# A nanobody at the helix and strand of a DUF6841 protein

The target is a DUF6841 domain-containing protein from Chloroflexota, possibly a single domain of it. The site pairs an acidic helix near the N-terminus with a neighboring β-strand, and the binder is a nanobody, numbered here sequentially along its chain. All structures and binding effects described below are computed, and none has been measured.

Target sequence: MADAAAESTLEEVERDIQRYNSAFIEVNRTGDSSLMRPWMRLPVMVFRNGSVLALTTHDDLDAHYSRMAASLNGTGYERSILDNFAITLVNPTTALVNCHARRLRTDGSVLQEFDASYIMASDVDHWRVACLLSRR

Starting nanobody: QVQLQESGGGLVQPGGSLRLSCAASGSISRIKGMGWYRQTPGNQRELVATIQGDGGPNYADSLKGRFTISRENAENTVYLQMNSLKPEDTAIYYCKYMLQINGNWMTLYWGQGTQVTVSS

This is the structural model for those sequences.
Amino acid sequence: MADAAAESTLEEVERDIQRYNSAFIEVNRTGDSSLMRPWMRLPVMVFRNGSVLALTTHDDLDAHYSRMAASLNGTGYERSILDNFAITLVNPTTALVNCHARRLRTDGSVLQEFDASYIMASDVDHWRVACLLSRR
Amino acid sequence: QVQLQESGGGLVQPGGSLRLSCAASGSISRIKGMGWYRQTPGNQRELVATIQGDGGPNYADSLKGRFTISRENAENTVYLQMNSLKPEDTAIYYCKYMLQINGNWMTLYWGQGTQVTVSS
């Protein structure tokens, strides 16, 4: 039970961080920041540049991802690849995700490249991002 | 922490052979599983071969007989012997470990990948 169940759960976490990534890509393609809502567990904490930002409402979340999309507008951004995962099940409903991220332009060149960490929390039917730990 | 290091990829002619290796280093209590997956551009990763627990190897049906997975416990290393290589085997090959880290924390690790290119 323990080993097989943990492995299955970790594979679910990987699946759902990739779905989070797909939603982010779609926000940037369509301009609809509300597409992030299913993949985020409020309140969401963002750790960046020595600061902690709390996104406590859907409006906070929408505004945050609208600003992210705006910052990528005009850069040639097309999509992101997350790989090189290390995913740890901290407890049955909490996982730490470490990975490498590359943002690619439409011509295939690398726009940005960085390591990223996430805390994910389990809901009834999938895992959602509750914390983003950025190197930037 | 734990790092995975893949090696052994490269350019090879059709019909040739390569041996990939992947070593896990760092603070490891117990290895629960090891495997190889591969990915071509625009596609999801696909299973190549796995070893779980003390069990024997499992292979993707289409690759059985040409590829052999093995493990070296003393070095926390998994190998993939690839024989009779074909152009369609061209892909990035990733190792995957399932590890128990100090305490009871189960961790899934993926390697960075190693390129295998089969062409004349």
């Amino acid at each position: 039970m323990a080993d097989a169940a943990a492995e299955s759960t970790l594979e679910e976490v990987e699946r759902d961080i990739q779905r989070y990534n797909s939603a982010f890509i779609e926000v940037n393609r369509t301009g609809d920041s509300s597409l992030m809502r299913p993949w985020m567990r409020l309140p969401v904490m963002v750790f960046r540049n020595g600061s902690v930002l709390a996104l406590t409402t859907h409006d906070d979340l929408d505004a945050h991802y609208s600003r992210m999309a705006a910052s990528l507008n005009g850069t040639g951004y097309e999509r992101s690849i997350l790989d090189n995962f290390a995913i740890t099940l901290v407890n049955p409903t909490t996982a730490l995700v470490n990975c490498h991220a590359r943002r690619l332009r439409t011509d295939g060149s690398v726009l940005q490249e960085f390591d990223a960490s996430y805390i994910m929390a389990s809901d009834v039917d999938h895992w959602r991002v509750a914390c983003l730990l950025s190197r930037r | 922490q734990v790092q995975l290091q893949e090696s052994g990829g490269g350019l090879v002619q059709p019909g040739g052979s390569l041996r990939l290796s992947c070593a896990a280093s760092g603070s490891i209590s117990r290895i629960k599983g090891m495997g190889w997956y591969r990915q071509t551009p625009g596609n999801q990763r696909e299973l190549v071969a796995t070893i779980q627990g003390d069990g024997g190897p499992n292979y993707a049906d289409s690759l059985k007989g040409r590829f052999t997975i093995s493990r070296e416990n003393a070095e926390n290393t998994v190998y993939l012997q690839m024989n009779s290589l074909k152009p369609e085997d061209t892909a990035i090959y990733y190792c995957k470990y399932m590890l128990q880290i100090n305490g009871n924390w189960m961790t899934l690790y993926w390697g960075q990948g190693t390129q295998v290119t089969v062409s004349s």

The target's helix presents D3, E7, E11 and E14 around the nonpolar A6 and L10. In the starting model, binder residues K32, K96 and R45 form salt bridges with D3, E11 and E14, respectively. The binder's M106 and L108, in CDR3, and W110, in the framework, make backbone hydrogen bonds to target L89, I87 and F85. Changes are always in the binder, and each mutant is compared with the baseline, the best design so far.

## The strand pairing and its flanks

M106H scores below the starting design. The methionine rests against target A6 while its backbone bonds to L89. The histidine mutant cannot be placed reliably on the target, so its contacts offer no explanation.

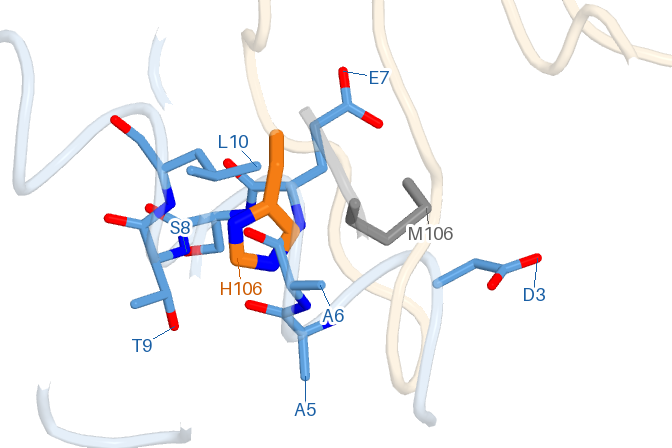
M106H laid onto the earlier pose near target D3, A6 and L10, with the old side chain gray, the new one orange and target residues blue. Throughout, dashed lines are the polar contacts of just the one model drawn; only those that persist from model to model count as bonds in the text.

L108P is disfavored by the calculation. The leucine lies against target L10 and I87, and the mutant's pose is uncertain. Proline has no backbone NH, so it probably disrupts the pairing with I87.

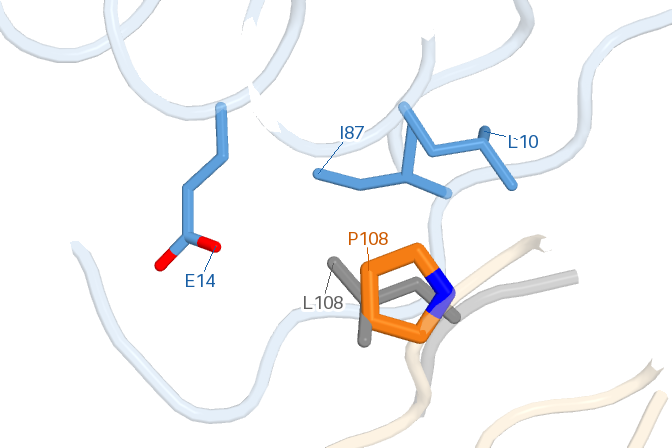
L108P laid onto the earlier pose, with target L10, E14 and I87.

K32L and W105L together bring a predicted gain and become the baseline. In CDR1, L32 trades the lysine's salt bridge for close contact with target D3 and E7, while binder R30 takes over the pairing with D3. L105 touches target T88, as the tryptophan did. Binder M98 also reaches E11, and T107 loses its hydrogen bond to T88. Neither change can be credited alone.

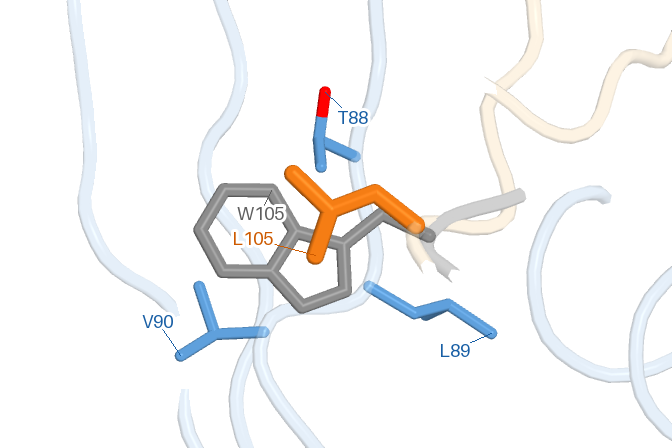
W105L beside target T88, L89 and V90.

With L105N and L108G, the modelled interface deteriorates sharply. The leucines cover target T88, L10 and I87, and without them no dependable pose emerges. Lost nonpolar surface and glycine's flexibility are plausible causes, though the two changes cannot be separated.

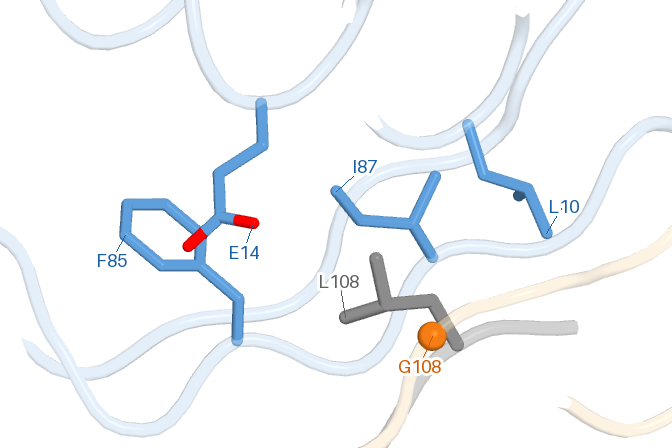
L108G laid onto the earlier pose, with target L10, F85 and I87.

## Along the acidic helix and the adjoining strand

Q52E, in CDR2, is predicted to be neutral and is not kept. The glutamine only grazes target E7. Glutamate puts a like charge near that residue, but the position seems too peripheral for the repulsion to matter.

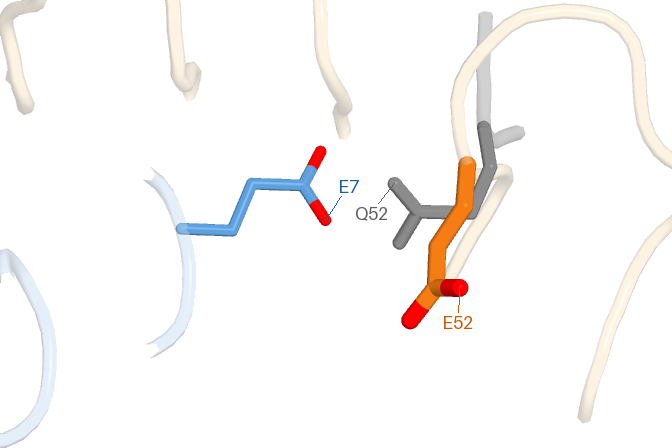
Q52E near target E7.

T107K produces a large predicted loss. The threonine sits against target T88, whereas the lysine mutant has no trustworthy placement. A long, charged side chain may be hard to accommodate beside the paired strands.

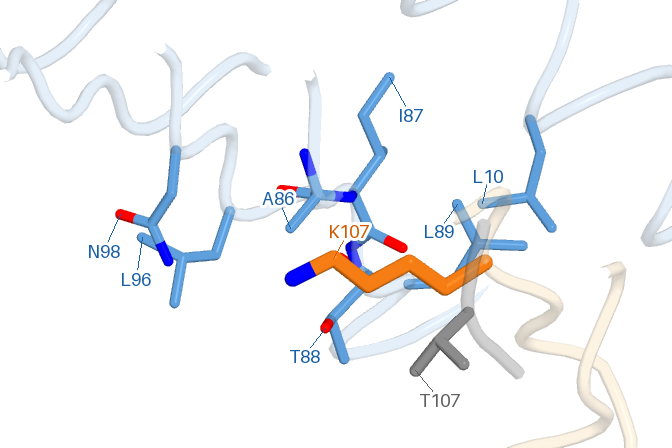
T107K laid onto the earlier pose, with target A86, I87 and T88.

M106H, now made alongside L32 and L105, scores far above the baseline and is carried forward. Histidine keeps the contact with target A6 and the backbone bond to L89, and adds a hydrogen bond to D3. The same change was disfavored in the starting design, so its value depends on context. Perhaps removing K32 frees D3 to accept the histidine, although position 105 also differs.

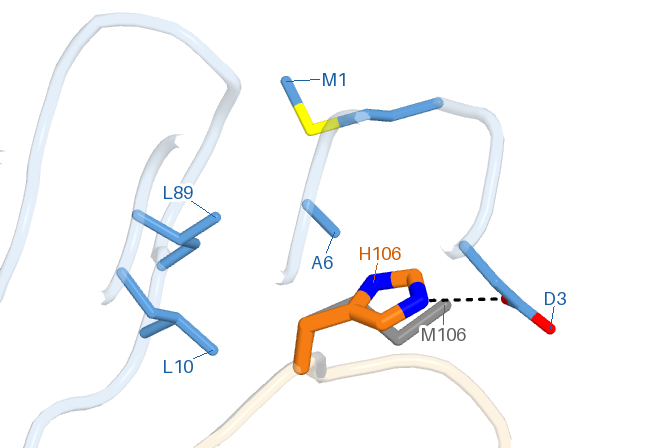
M106H among target D3, A6 and L89.

G33K is favored by the calculation and joins the baseline. Glycine scarcely reaches target E7, while lysine spans the gap from CDR1 to form a salt bridge. That charge pairing apparently outweighs the loss of binder L32's contact with E7.

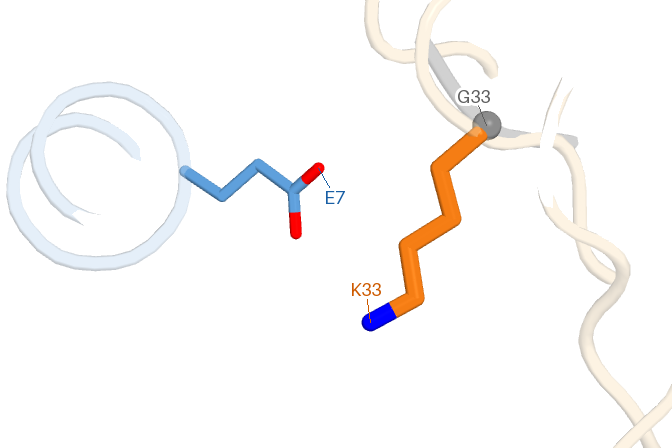
G33K beside target E7.

## CDR3 side chains across the site

L105P is predicted to be deleterious. Proline still touches target T88, and binder K96 switches its salt bridge from E11 to E14. These contacts do not clearly explain the result; proline may constrain the loop just before it pairs with the target.

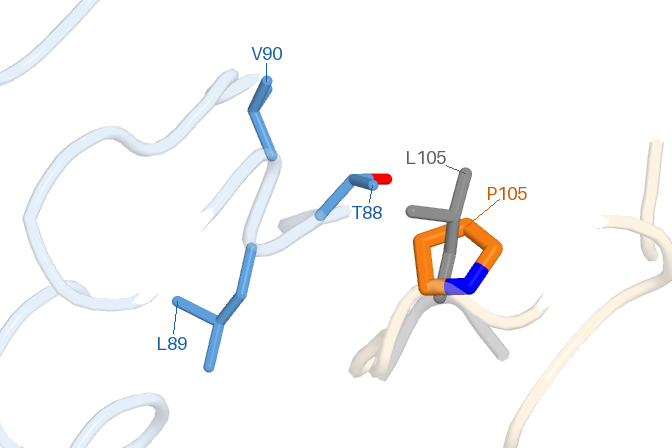
L105P next to target T88, L89 and V90.

L108N scores below the baseline. Asparagine retains the backbone bond to target I87 and the contact with L10, but no longer nestles against I87. Binder K96 and M98 both lose E11, while M98 gains A6 and T107 regains its hydrogen bond to T88. A polar amide is probably a poor match for this hydrophobic patch.

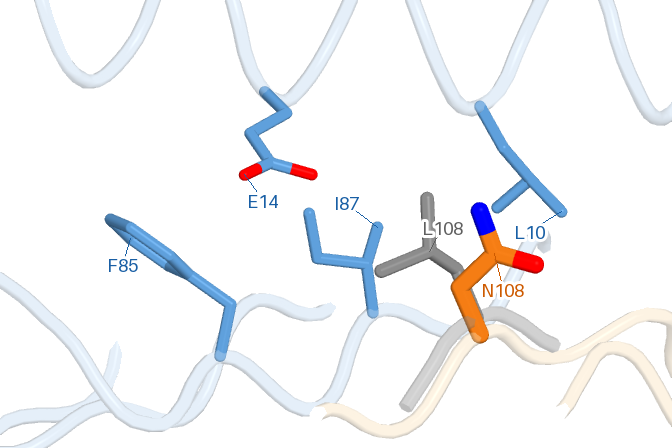
L108N with target L10, F85 and I87.

L108F is strongly disfavored by the calculation. Leucine's fit against target L10 and I87 gives way to an uncertain pose. Since phenylalanine is also nonpolar, the likely problem is shape, with a rigid ring too bulky for the space between helix and strand.

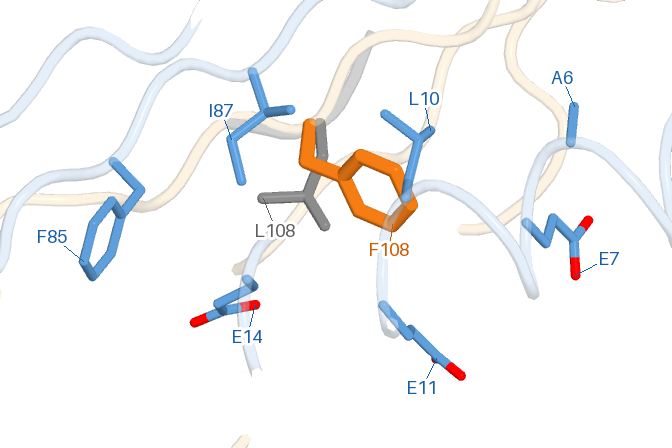
L108F laid onto the earlier pose, with target L10, E11, E14 and I87.

With T107A, the modelled interface improves, and the change is kept. Alanine touches target T88 as threonine did, and the baseline has no side-chain hydrogen bond there to lose. The only contact to go is binder K96's salt bridge with E11, which does not explain a gain. A smaller side chain may simply sit more easily.

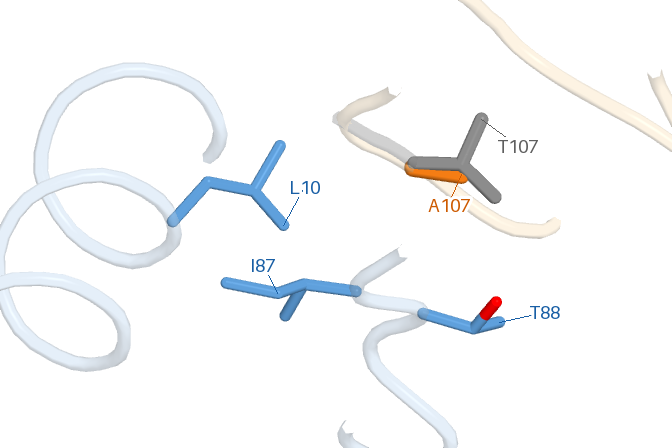
T107A beside target I87 and T88.

M98F with H106L scores level with the baseline, and neither is retained. F98 adds target L10 to the methionine's contacts with E7 and E11. L106 keeps A6 and the backbone bond to L89, but exchanges the hydrogen bond to D3 for contact with M1. Binder K33 lies closer against E7, and K96 pairs with E11 again. Gains and losses may cancel, so neither change is shown to be neutral alone.

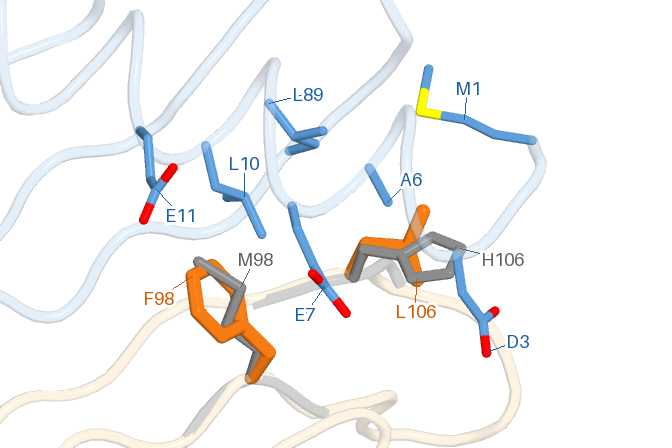
H106L and M98F with target M1, D3, A6, E7, L10 and E11.

## CDR1 at the start of the helix

L32N brings a large predicted loss. Leucine leans on target D3, whereas asparagine merely brushes M1, and binder R30 loses its salt bridge with D3. Elsewhere M98 shifts from E11 to L10, K96 regains E11 and L105 reaches V90, without making up the deficit. Both leucine and the original lysine offer more hydrocarbon than asparagine, which may help seat CDR1 against the helix.

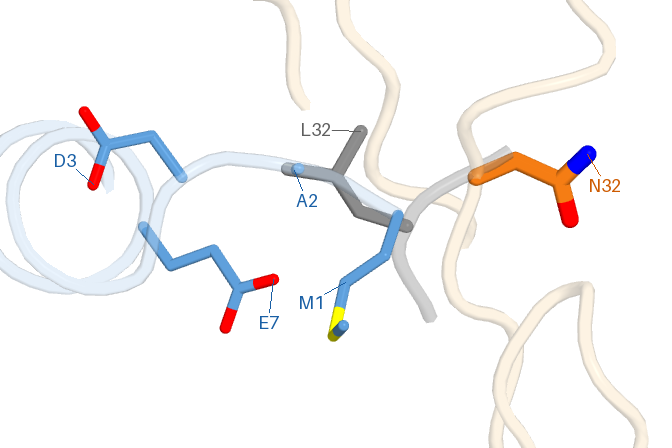
L32N near target M1, D3 and E7.

R30K leaves the predicted binding about the same, so arginine stays. Lysine preserves the salt bridge with target D3, suggesting that either positive side chain serves. Binder Q100 gains a hydrogen bond to D3 and L32 touches E7, while K33 loses its bridge to E7 and A107 its contact with T88.

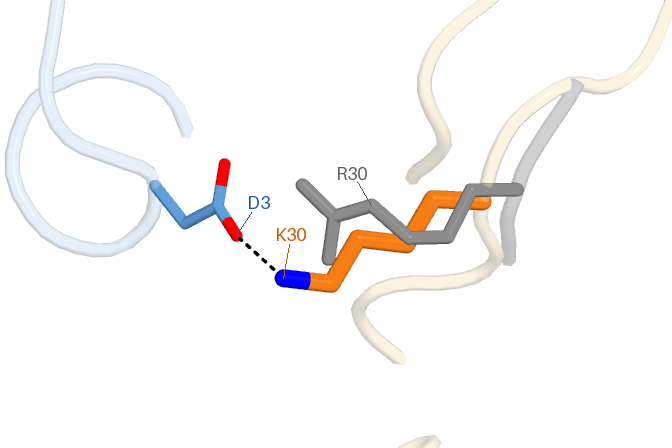
R30K beside target D3.

## The CDR3 face over target T88

L105M is predicted to be neutral and is not adopted. Methionine rests on target T88 just as leucine does, consistent with a position that accepts either flexible, nonpolar side chain.

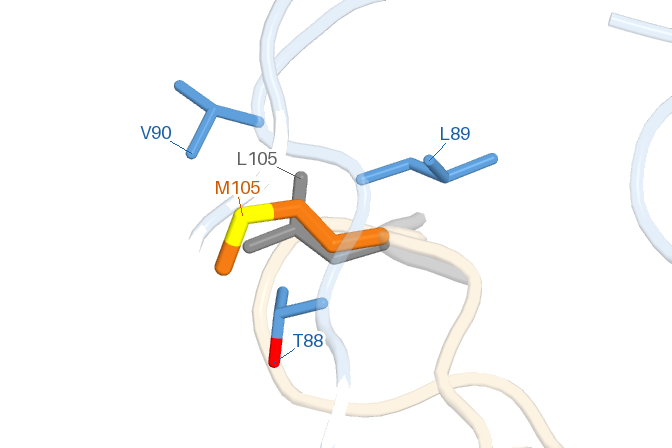
L105M with target T88, L89 and V90.

A107E is disfavored by the calculation. Glutamate keeps alanine's contact with target T88 and adds a hydrogen bond to it. However, binder K33 moves its salt bridge from E7 to E11, though it still touches E7, and M98 reaches L10. As with lysine here, length and charge may cost more than any added bond repays.

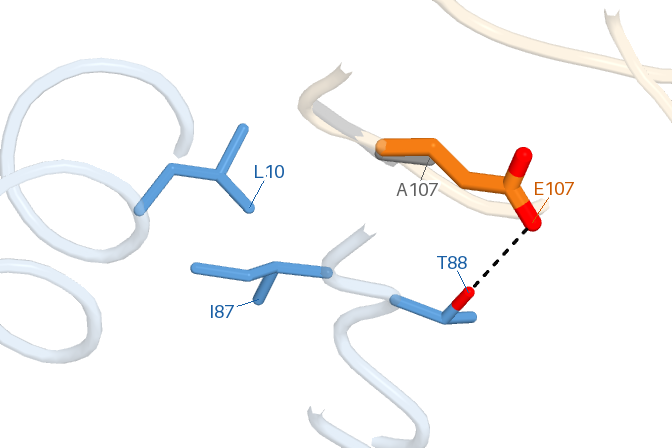
A107E beside target I87 and T88.

## What the target asks of a binder

The best design carries K32L, G33K, W105L, M106H and T107A. It scores far above the starting nanobody, and its interface is modelled with confidence.

Final nanobody: QVQLQESGGGLVQPGGSLRLSCAASGSISRILKMGWYRQTPGNQRELVATIQGDGGPNYADSLKGRFTISRENAENTVYLQMNSLKPEDTAIYYCKYMLQINGNLHALYWGQGTQVTVSS

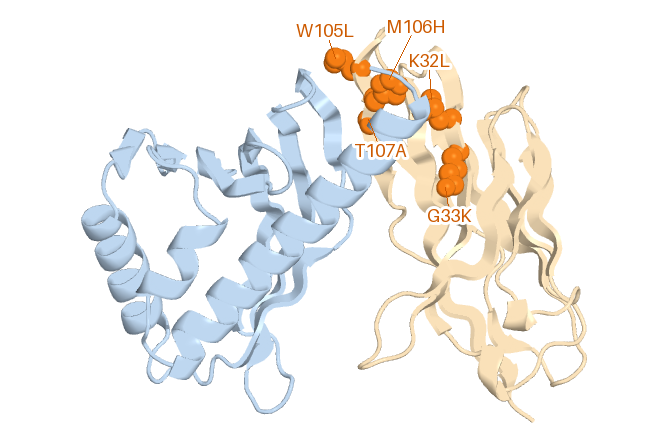
The final complex, with the target pale blue, the binder pale orange and the side chains that differ from the start as orange spheres.

The predictions favor a binder that pairs with the target's strand through the backbones of positions 106, 108 and 110, with W110 also engaging target E14. Leucine at 108, against target L10, is preferred to every replacement tried. Position 107 does best with a small alanine, and 105 takes leucine or methionine.

Along the helix, they favor a positive residue at binder position 30 for target D3, leucine at 32 and lysine at 33 for target E7. Histidine at 106 adds a hydrogen bond to D3, but is favored only in the background containing L32 and L105.

The calculations argue against proline at 105 or 108, a polar or aromatic residue at 108, a long charged side chain at 107 and asparagine at 32.